# Reading a Cupin Surface Through the Side Chains of a Small Binder

The surface covered here is a patchwork. Strands and loops of the target bring together greasy side chains, several histidines, and acidic residues that carry negative charge. The target is a Cupin 2 conserved barrel domain protein from Methanomicrobiales, and the binder is a 73-residue miniprotein that lays two helices and a short C-terminal tail across it.

Nothing here was measured in a lab: the structures are modelled, and each effect is called from a structure prediction model's interface score.

Target sequence: MYHKNNKDAFDKGVVFFSDIEIESDKKEWYEHPACKGVFLKDLVTGKDTDGRFSYHLVRVQKNCEVMDHDHETQWEFNRVIGGKGVFLMGDKEIVLAPGQTFVTPPKIHHTVSAYDDELSLLAVFIPALA

Starting binder sequence: GLTKPEQVQVIINDLQAVGMRLFAAFKRARAGLSKDSPEAKRIVRNHRKASRKAKEYRERAAARVLGRPVNFF

Modelled complex:
């Protein structure tokens, strides 16, 4: 299905596998247990990929932050779809905007924050986080 | 008294509140500074350090309640 606006293209649609389809609007958003205003949707999990990767939608509400953290084993790929924010790694401060991608290796601590607009991210973890 | 899940939820609520306060303070301190200035870089490092400490402290507290390691991320 084709969606002409970023909100629908972000939140809706189908993930096509060779033998199954995963409908995004039938998955539930949930708030990150540690970070207020950070919401996740698990589209593809390790269960679907034999642990090889997971794929998630992330919303960071305006003026909210994914607190400083790392992942012991996963490479994390994030593509910004909407909004504006900041990615912090080391003492680096990188402005996030639609079309930008950031990749964090295992064990590298970082934060992701939203400014005046909700930040929308496509996130992939290799191997699977969930 | 509180059940173990309720105790962990109190810790989670506290962490969420601290995280919001730390980010608000970071934005105030960071405002108006050039991103490459030594002061902005120090503010970034201090924020990331405080954020990490807040997370790890609460993970340790939750681990004590549950009797096993806890990672909220």
């Amino acid at each position: 299905m084709y969606h002409k606006n970023n909100k629908d293209a972000f939140d809706k649609g189908v993930v096509f596998f060779s033998d199954i389809e995963i409908e995004s609007d039938k998955k539930e958003w949930y708030e990150h247990p540690a970070c207020k205003g950070v919401f996740l949707k698990d589209l593809v999990t390790g269960k679907d990929t034999d642990g090889r990767f997971s794929y998630h939608l992330v919303r960071v509400q305006k003026n909210c932050e994914v607190m400083d953290h790392d992942h012991e084993t996963q490479w994390e790929f994030n593509r910004v779809i909407g909004g504006k924010g900041v990615f912090l790694m080391g003492d680096k401060e990188i402005v996030l905007a639609p079309g930008q991608t950031f990749v964090t290796p295992p064990k590298i601590h970082h934060t992701v924050s939203a400014y005046d607009d909700e930040l929308s991210l496509l996130a992939v973890f290799i191997p699977a986080l969930a | 008294g509180l059940t173990k899940p309720e105790q962990v939820q109190v810790i989670i609520n506290d962490l969420q509140a601290v995280g919001m306060r730390l980010f608000a303070a970071f934005k105030r301190a960071r405002a108006g500074l050039s991103k490459d200035s030594p002061e902005a870089k120090r503010i970034v490092r201090n924020h990331r350090k405080a954020s990490r400490k807040a997370k790890e402290y609460r993970e340790r507290a939750a681990a004590r309640v549950l009797g096993r390691p806890v990672n909220f991320f």

On the target, one loop runs through E31, H32, P33, A34, C35 and K36. Near it lie M67, D68 and H69, then a strand with N63, C64 and E65. Further across are L88, D91 and E93, and beyond them Y115 and D116. In the binder, helix 1 supplies Q16, M20, F23, F26, K27 and R30. Helix 2 supplies K41, V44, R45, R48, R52 and K55, and the tail ends in F73.

Each candidate below carries two substitutions and is compared with the best design so far. It replaces that design only if it is predicted to be better.

## 1. F23->L with K35->E

Following F23->L and K35->E, this binder is predicted to bind the target less tightly, so the starting design stays in place. In helix 1, F23 rests against the target's N63, C64, E65 and S113. L23 keeps the first three and loses S113. K35, in the loop between the helices, only grazes the target's E93, and E35 does no more. Binder residue Q16 also loses its hydrogen bond to the backbone of P33. A likely factor is that leucine is smaller than phenylalanine and has no ring, though the pair cannot be separated.

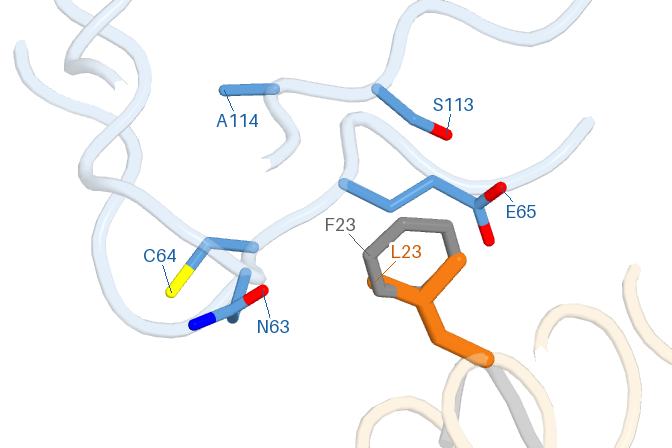
Close-up of F23->L, with the old side chain in gray, the new one in orange and target residues N63, C64, E65, S113 and A114 in blue. Dashes in these pictures mark polar contacts in a single prediction; the description keeps to bonds found in a majority of the models.

## 2. F26->Y with R30->K

Our model suggests that F26->Y with R30->K hinders recognition of the target, and the best design so far is unchanged. Both positions are in helix 1. F26 sits on the target's L88; Y26 still does, and adds a hydrogen bond to E93. R30 both packs against E93 and forms a salt bridge with it, while K30 keeps only the salt bridge. The new hydrogen bond evidently does not rescue the pair. One possible reason is that lysine, though still positive, covers E93 less well than arginine.

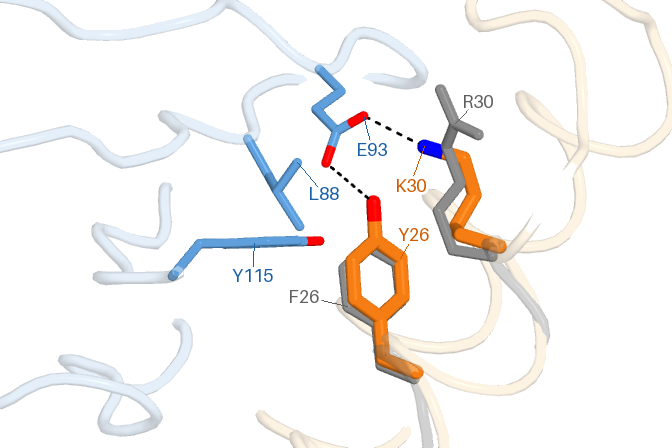
Close-up of F26->Y and R30->K beside target residues L88, E93 and Y115.

## 3. K27->R with F73->W

Honestly, the K27->R, F73->W mutant looks like a step backward in the prediction, and it is set aside. In helix 1, K27 hydrogen-bonds to the target's N63. R27 keeps that bond, packs on Y115 and gains a salt bridge with D116. At the tail, F73 nestles among H32, A34, C35, V66, M67 and H69. W73 keeps only H32 from that group, reaching L40, H71 and L129 instead, while its own backbone hydrogen-bonds to H32. The gains at position 27 do not carry the pair, perhaps because the bulkier tryptophan does not fit where phenylalanine did.

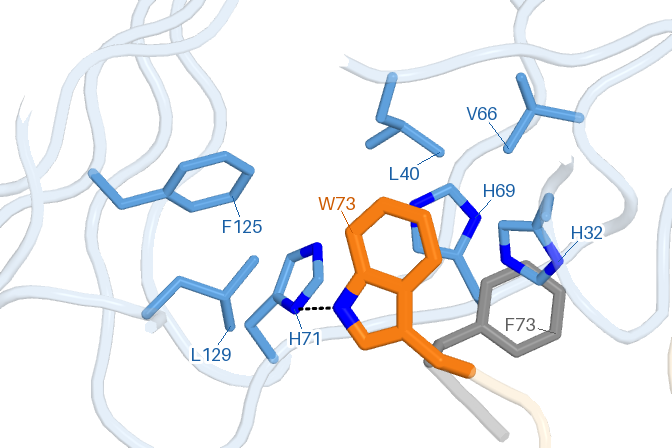
Close-up of F73->W among target residues H32, L40, V66, H69, H71, F125 and L129.

## 4. K27->Q with F73->L

The K27->Q, F73->L double mutation is predicted to compromise affinity for the target, and by a large margin; the best design so far remains the starting one. Q27 retains the hydrogen bond to the target's N63 but gives up lysine's positive charge. L73 still touches H32, C35, M67 and H69, yet loses A34 and V66. Elsewhere, binder residue L15 loses A34 and H47 no longer packs on E65. Leucine is greasy but smaller than phenylalanine and not aromatic, which may explain part of the drop. How much belongs to position 27 is unknown.

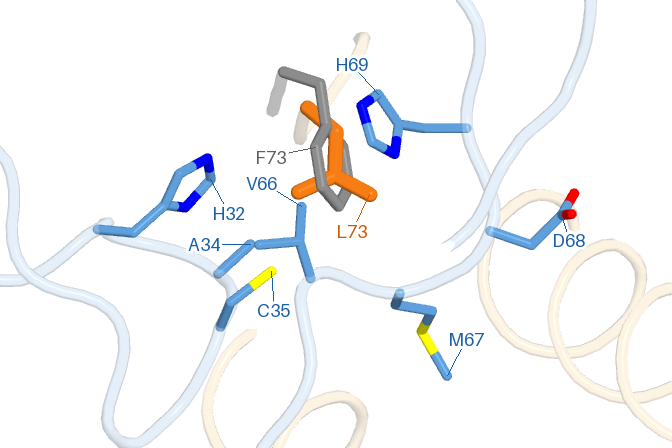
Close-up of F73->L near target residues H32, A34, C35, V66, M67, D68 and H69.

## 5. K41->Y with F73->H

The K41->Y, F73->H form of the binder is predicted to grip the target less tightly, and it is not carried forward. K41, in helix 2, lies against the target's D91, and Y41 does too, though without the positive charge. At the tail, H73 merely brushes H32 and H69, so nearly all of phenylalanine's contacts vanish. K55 gains a hydrogen bond to the backbone of D68, while L15 and Q16 both lose contacts with the loop around A34. Histidine is more polar than phenylalanine, a plausible handicap in a pocket lined by A34, V66 and M67.

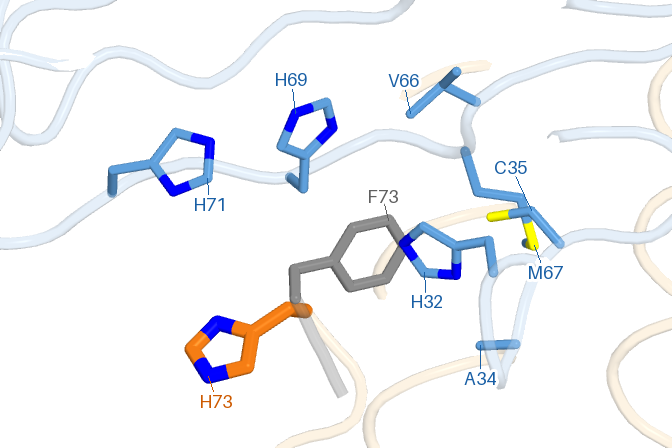
Close-up of F73->H with target residues H32, A34, C35, V66, M67, H69 and H71.

## 6. M20->F with F73->Y

Following M20->F and F73->Y, this binder is expected to bind the target less tightly, so the reference design holds. F20, in helix 1, touches the same target residues as M20: K36 and C64. The visible change is at the tail, where Y73 leaves the whole phenylalanine pocket and contacts only H71. Q16 loses its hydrogen bond to the backbone of P33, and K55 comes away from H69. Tyrosine is close to phenylalanine in shape but carries a polar hydroxyl, which may be unwelcome here.

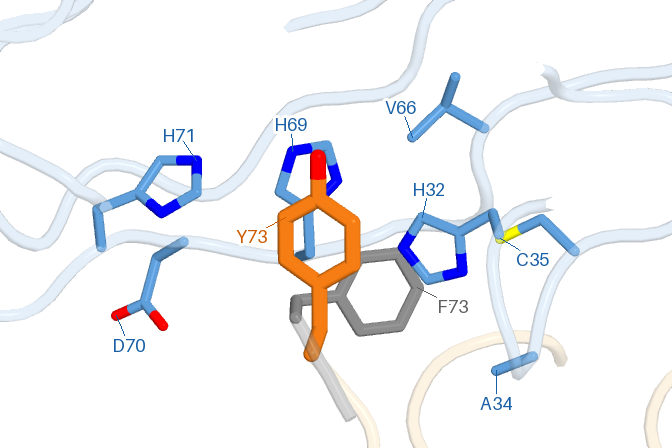
Close-up of F73->Y and target residues H32, A34, C35, V66, H69, D70 and H71.

## 7. K27->N with R52->Y

Our model suggests that K27->N with R52->Y does not affect recognition of the target. A tie replaces nothing, so the starting design is kept. N27, shorter and uncharged, trades the hydrogen bond to the target's N63 for one to Y115. In helix 2, R52 packs on D68 and H109 and forms a salt bridge with D68; Y52 drops D68 and instead packs on H69, D70 and H109, with a hydrogen bond to D70. Several neighbors lose contacts, including F26 with L88. The new polar and aromatic contacts may roughly offset the lost charge pair.

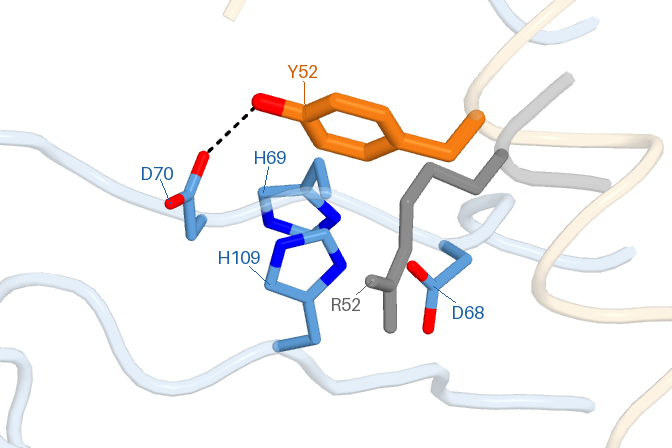
Close-up of R52->Y next to target residues D68, H69, D70 and H109.

## 8. F23->P with V44->I

Honestly, the F23->P, V44->I mutant looks like a large step backward in the prediction, and it is dropped. P23 still reaches the target's N63, C64 and E65 but not S113. In helix 2, I44 touches the same L88, D91 and E93 as valine. The tail suffers as well: F73 loses A34, C35 and M67. Proline fits poorly within a helix, and it is also smaller than phenylalanine, so position 23 is a reasonable suspect, though the pairing leaves this unproven.

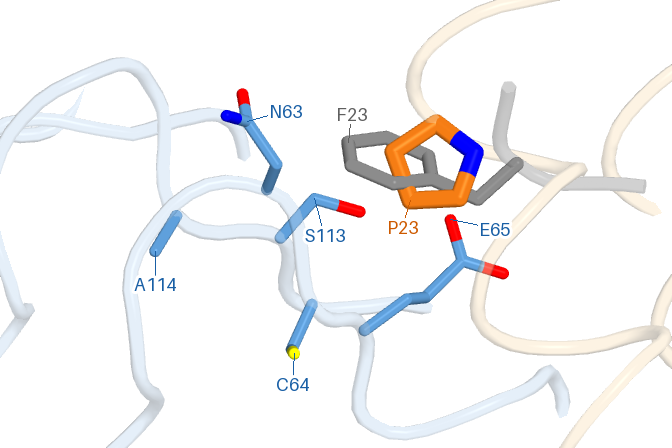
Close-up of F23->P facing target residues N63, C64, E65, S113 and A114.

## 9. R30->H with F73->Y

The R30->H, F73->Y double mutation is predicted to compromise affinity for the target, and the best design so far is still the starting one. H30 packs on the target's E93 and hydrogen-bonds to it, but the salt bridge is gone. Y73 settles differently from the earlier tyrosine candidate: it touches H32, V66, H69 and H71, still without A34, C35 or M67. Binder residues L15, H47 and R48 each lose a contact too. The weaker charge pairing at E93 and the polar hydroxyl at the tail are both plausible costs.

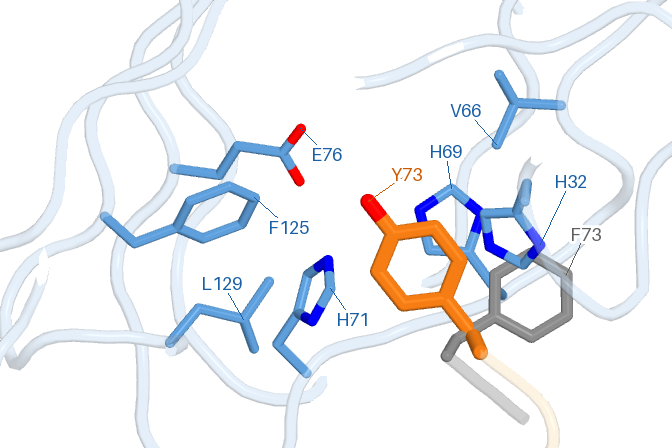
Close-up of F73->Y with target residues H32, V66, H69, H71, E76, F125 and L129.

## 10. M20->Q with F23->W

The M20->Q, F23->W form of the binder is modelled as gripping the target less tightly, and it goes no further. Q20 only skims the target's N63 and C64, and loses methionine's packing on K36 and C64. W23 keeps N63, E65 and S113, gives up C64, and picks up V86 and Y115. So the larger ring finds new partners, yet the pair still falls short. Replacing greasy methionine with polar glutamine is one likely cost.

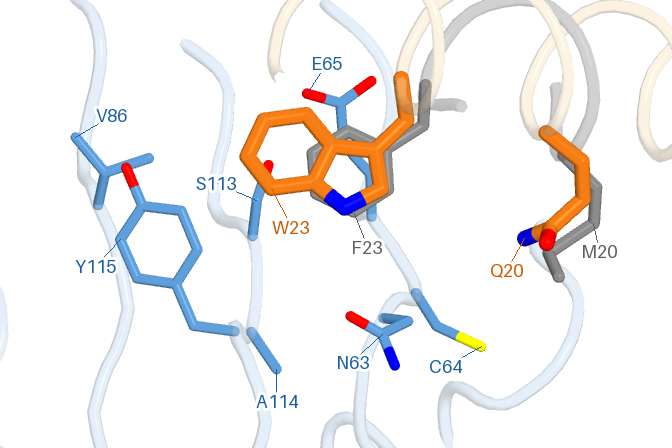
Close-up of M20->Q and F23->W near target residues N63, C64, E65, V86, S113, A114 and Y115.

## 11. R30->K with V44->A

Following R30->K and V44->A, this binder is predicted to bind the target less tightly; the reference does not move. As before, K30 keeps the salt bridge with the target's E93 but not the packing. A44 barely reaches L88 and loses D91 and E93, where V44 had touched all three. K35 now packs on E93 and S51 on M67, without making up the difference. Alanine's small side chain probably leaves part of this surface uncovered.

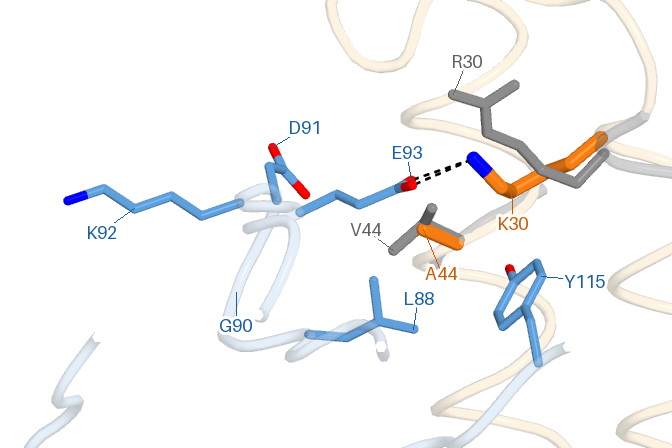
Close-up of R30->K and V44->A beside target residues L88, G90, D91, K92, E93 and Y115.

## 12. F23->L with F26->H

Our model suggests that F23->L with F26->H hinders recognition of the target, and the starting design survives again. L23 repeats its earlier pattern, holding the target's N63, C64 and E65 but missing S113. H26 makes only glancing contact with L88 and Y115, where F26 had packed firmly on L88. Q16 loses its hold on P33 and A34, and R30 its packing on E93. Two aromatic, greasy side chains have become a smaller one and a more polar one, a plausible reason for the loss.

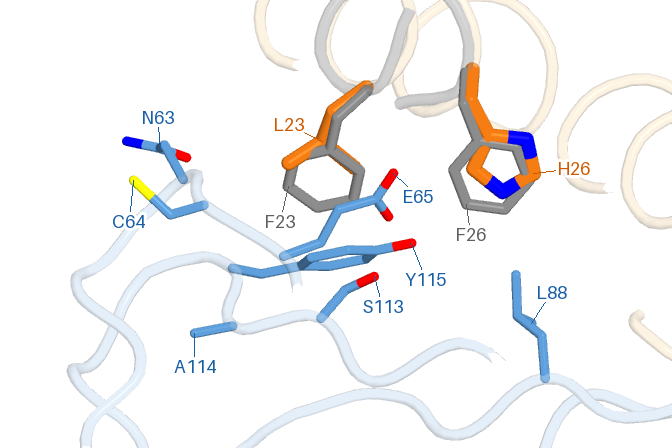
Close-up of F23->L and F26->H with target residues N63, C64, E65, L88, S113, A114 and Y115.

## 13. Q16->R with R48->K

Honestly, the Q16->R, R48->K mutant looks like an improvement in the prediction. It becomes the best design so far, and both substitutions are carried forward. R16 forms a salt bridge with the target's E31 and hydrogen-bonds to the backbone of H32 and P33, while still packing on A34 and K36. In helix 2, K48 keeps the salt bridge with D68 but loses contact with L88 and H109 side chains and the hydrogen bond to the backbone of G90. The new opposite-charge pair with E31 is the likeliest help, though no candidate tests it alone.

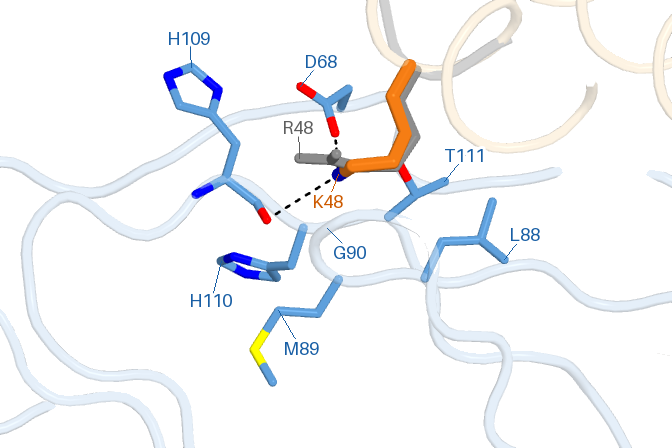
Close-up of R48->K near target residues D68, L88, M89, G90, H109, H110 and T111.

## 14. K27->R with K48->M

The K27->R, K48->M double mutation is predicted to boost affinity for the target. The new best design therefore holds R16, R27 and M48. R27 keeps the hydrogen bond to the target's N63 and the packing on Y115, and adds a salt bridge with D116. M48 surrenders lysine's salt bridge with D68 and packs on L88, M89, H110 and T111. Nearby, S51 now packs on D68 and hydrogen-bonds to its backbone. A greasy side chain beside L88 and M89 makes chemical sense, as does a positive one beside D116; their shares cannot be divided.

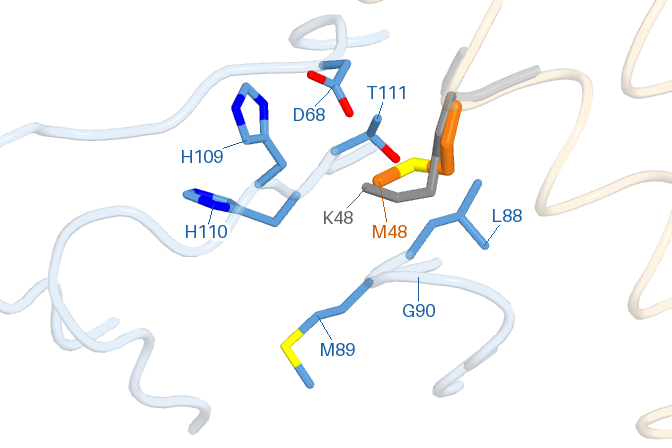
Close-up of K48->M with target residues D68, L88, M89, G90, H109, H110 and T111.

## 15. R16->Q with V44->T

The R16->Q, V44->T form of the binder is predicted to grip the target less tightly, so R16 and V44 stay. Q16 loses the salt bridge with the target's E31 and hydrogen-bonds to the backbone of P33 rather than H32. T44 touches L88 and D91 just as V44 did, but it is more polar. The tail's F73 also loses V66. Losing the charge pair with E31 is a plausible cause, consistent with the gain seen when arginine arrived.

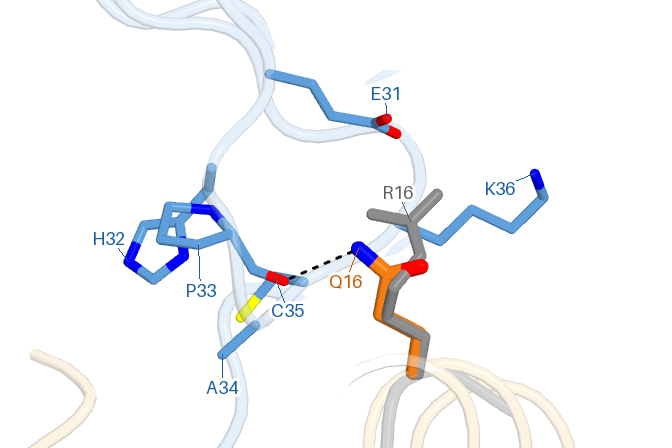
Close-up of R16->Q and target residues E31, H32, P33, A34, C35 and K36.

## 16. M48->K with F73->E

Following M48->K and F73->E, this binder is predicted to bind the target far less tightly, and the best design so far is untouched. The model no longer settles on a trustworthy placement for the complex, so there are no new contacts to read. What is at stake is clear from the old ones: M48 on the target's L88, M89, H110 and T111, and F73 among H32, A34, C35, V66, M67 and H69. A negative charge in that largely greasy pocket is a likely problem.

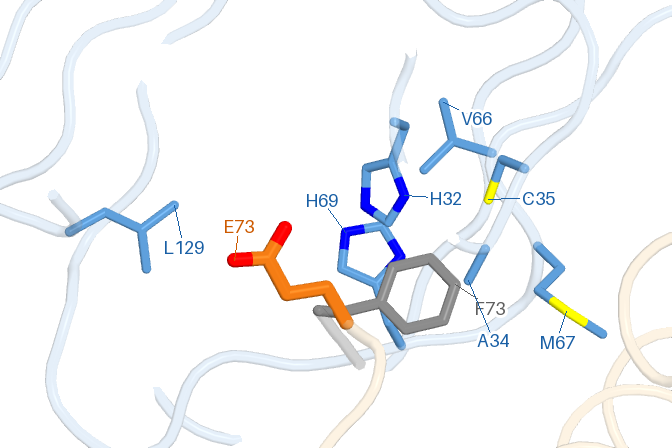
Close-up of F73->E, laid onto the earlier design's pose, with target residues H32, A34, C35, V66, M67, H69 and L129.

## 17. R16->Y with F23->H

Our model suggests that R16->Y with F23->H strongly hinders recognition of the target, and neither is kept. Y16 packs on the target's P33, A34, C35 and K36 and hydrogen-bonds to the backbone of H32 and P33, but it has no charge to pair with E31. H23 hydrogen-bonds to the backbone of N63 and packs on N63 and E65, losing C64, S113 and Y115. Histidine is smaller and more polar than phenylalanine, so both positions may share the cost.

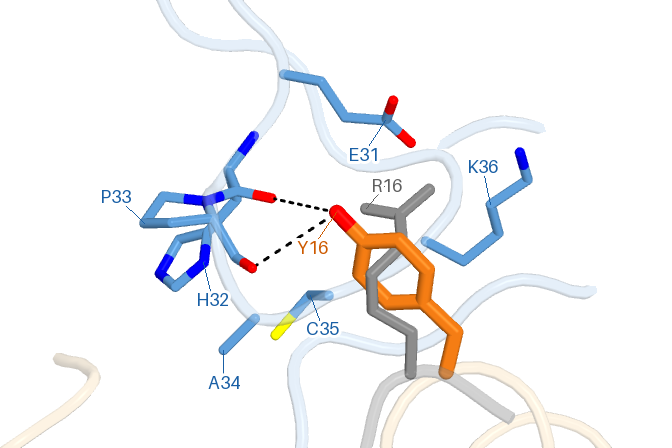
Close-up of R16->Y against target residues E31, H32, P33, A34, C35 and K36.

## 18. K35->D with K55->R

Honestly, the K35->D, K55->R mutant looks like an improvement in the prediction, and both substitutions enter the best design so far. In helix 2, R55 keeps K55's packing on the target's M67 and H69, then adds a salt bridge with D68 and a hydrogen bond to its backbone. In the loop, D35 gives up lysine's hydrogen bond to the backbone of E93 and leaves two negative charges close together. The arginine's new pairing with D68 is the likelier source of the gain; the contacts offer no reason to credit the aspartate.

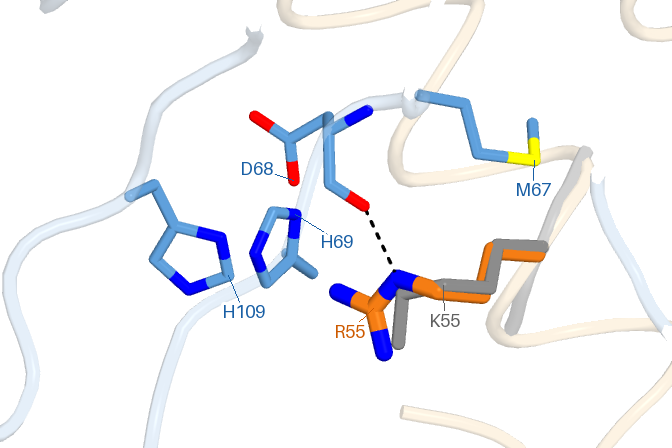
Close-up of K55->R near target residues M67, D68, H69 and H109.

## The overall best design

This last candidate is the overall best. It differs from the start by Q16->R, K27->R, K35->D, R48->M and K55->R, and is predicted to bind far better than the starting design, through an interface the model places with confidence.

Final binder sequence: GLTKPEQVQVIINDLRAVGMRLFAAFRRARAGLSDDSPEAKRIVRNHMKASRKAREYRERAAARVLGRPVNFF

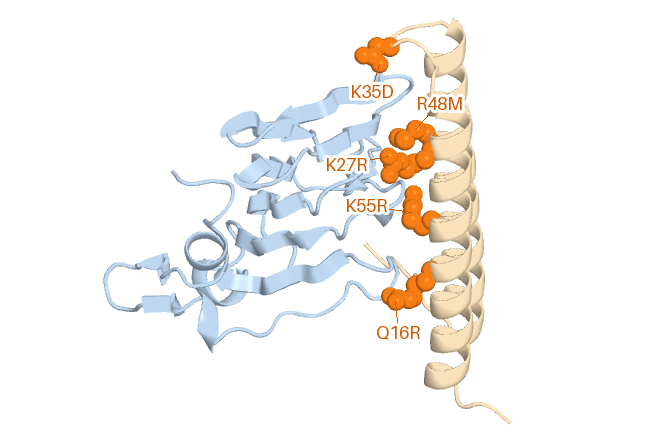
The whole final complex, with the target in pale blue, the binder in pale orange and the side chains that differ from the start as orange spheres.

## What this target wants from a binder

The predictions favor phenylalanine at the tail. Every candidate that replaced F73, whether with tryptophan, leucine, histidine, tyrosine or glutamate, ranked lower, though each carried a second substitution. The pocket formed by H32, A34, C35, V66, M67 and H69 seems to want a greasy aromatic of that size, without added polarity or charge.

F23 and F26 in helix 1 tell a similar story. Leucine, proline, tryptophan and histidine all accompanied losses at 23, as did tyrosine and histidine at 26. M20 and V44 also appear best left alone, but some of their replacements kept every contact, so the evidence there is thinner.

Around this core, the predictions favor positive charge facing the target's acids: R16 toward E31, R27 toward D116, R30 toward E93 and R55 toward D68. Arginine at 27 appeared in both a losing and a winning pair, so its salt bridge is no guarantee. R52 is less clear-cut, since tyrosine there, alongside a change at 27, left the prediction level.

Position 48 is a reminder that charge is not always the answer: methionine, suited to L88 and M89, sits in the best design where arginine began. Finally, be wary of negative charge near E93. D35 belongs to the best design, but its contacts give no reason to copy it.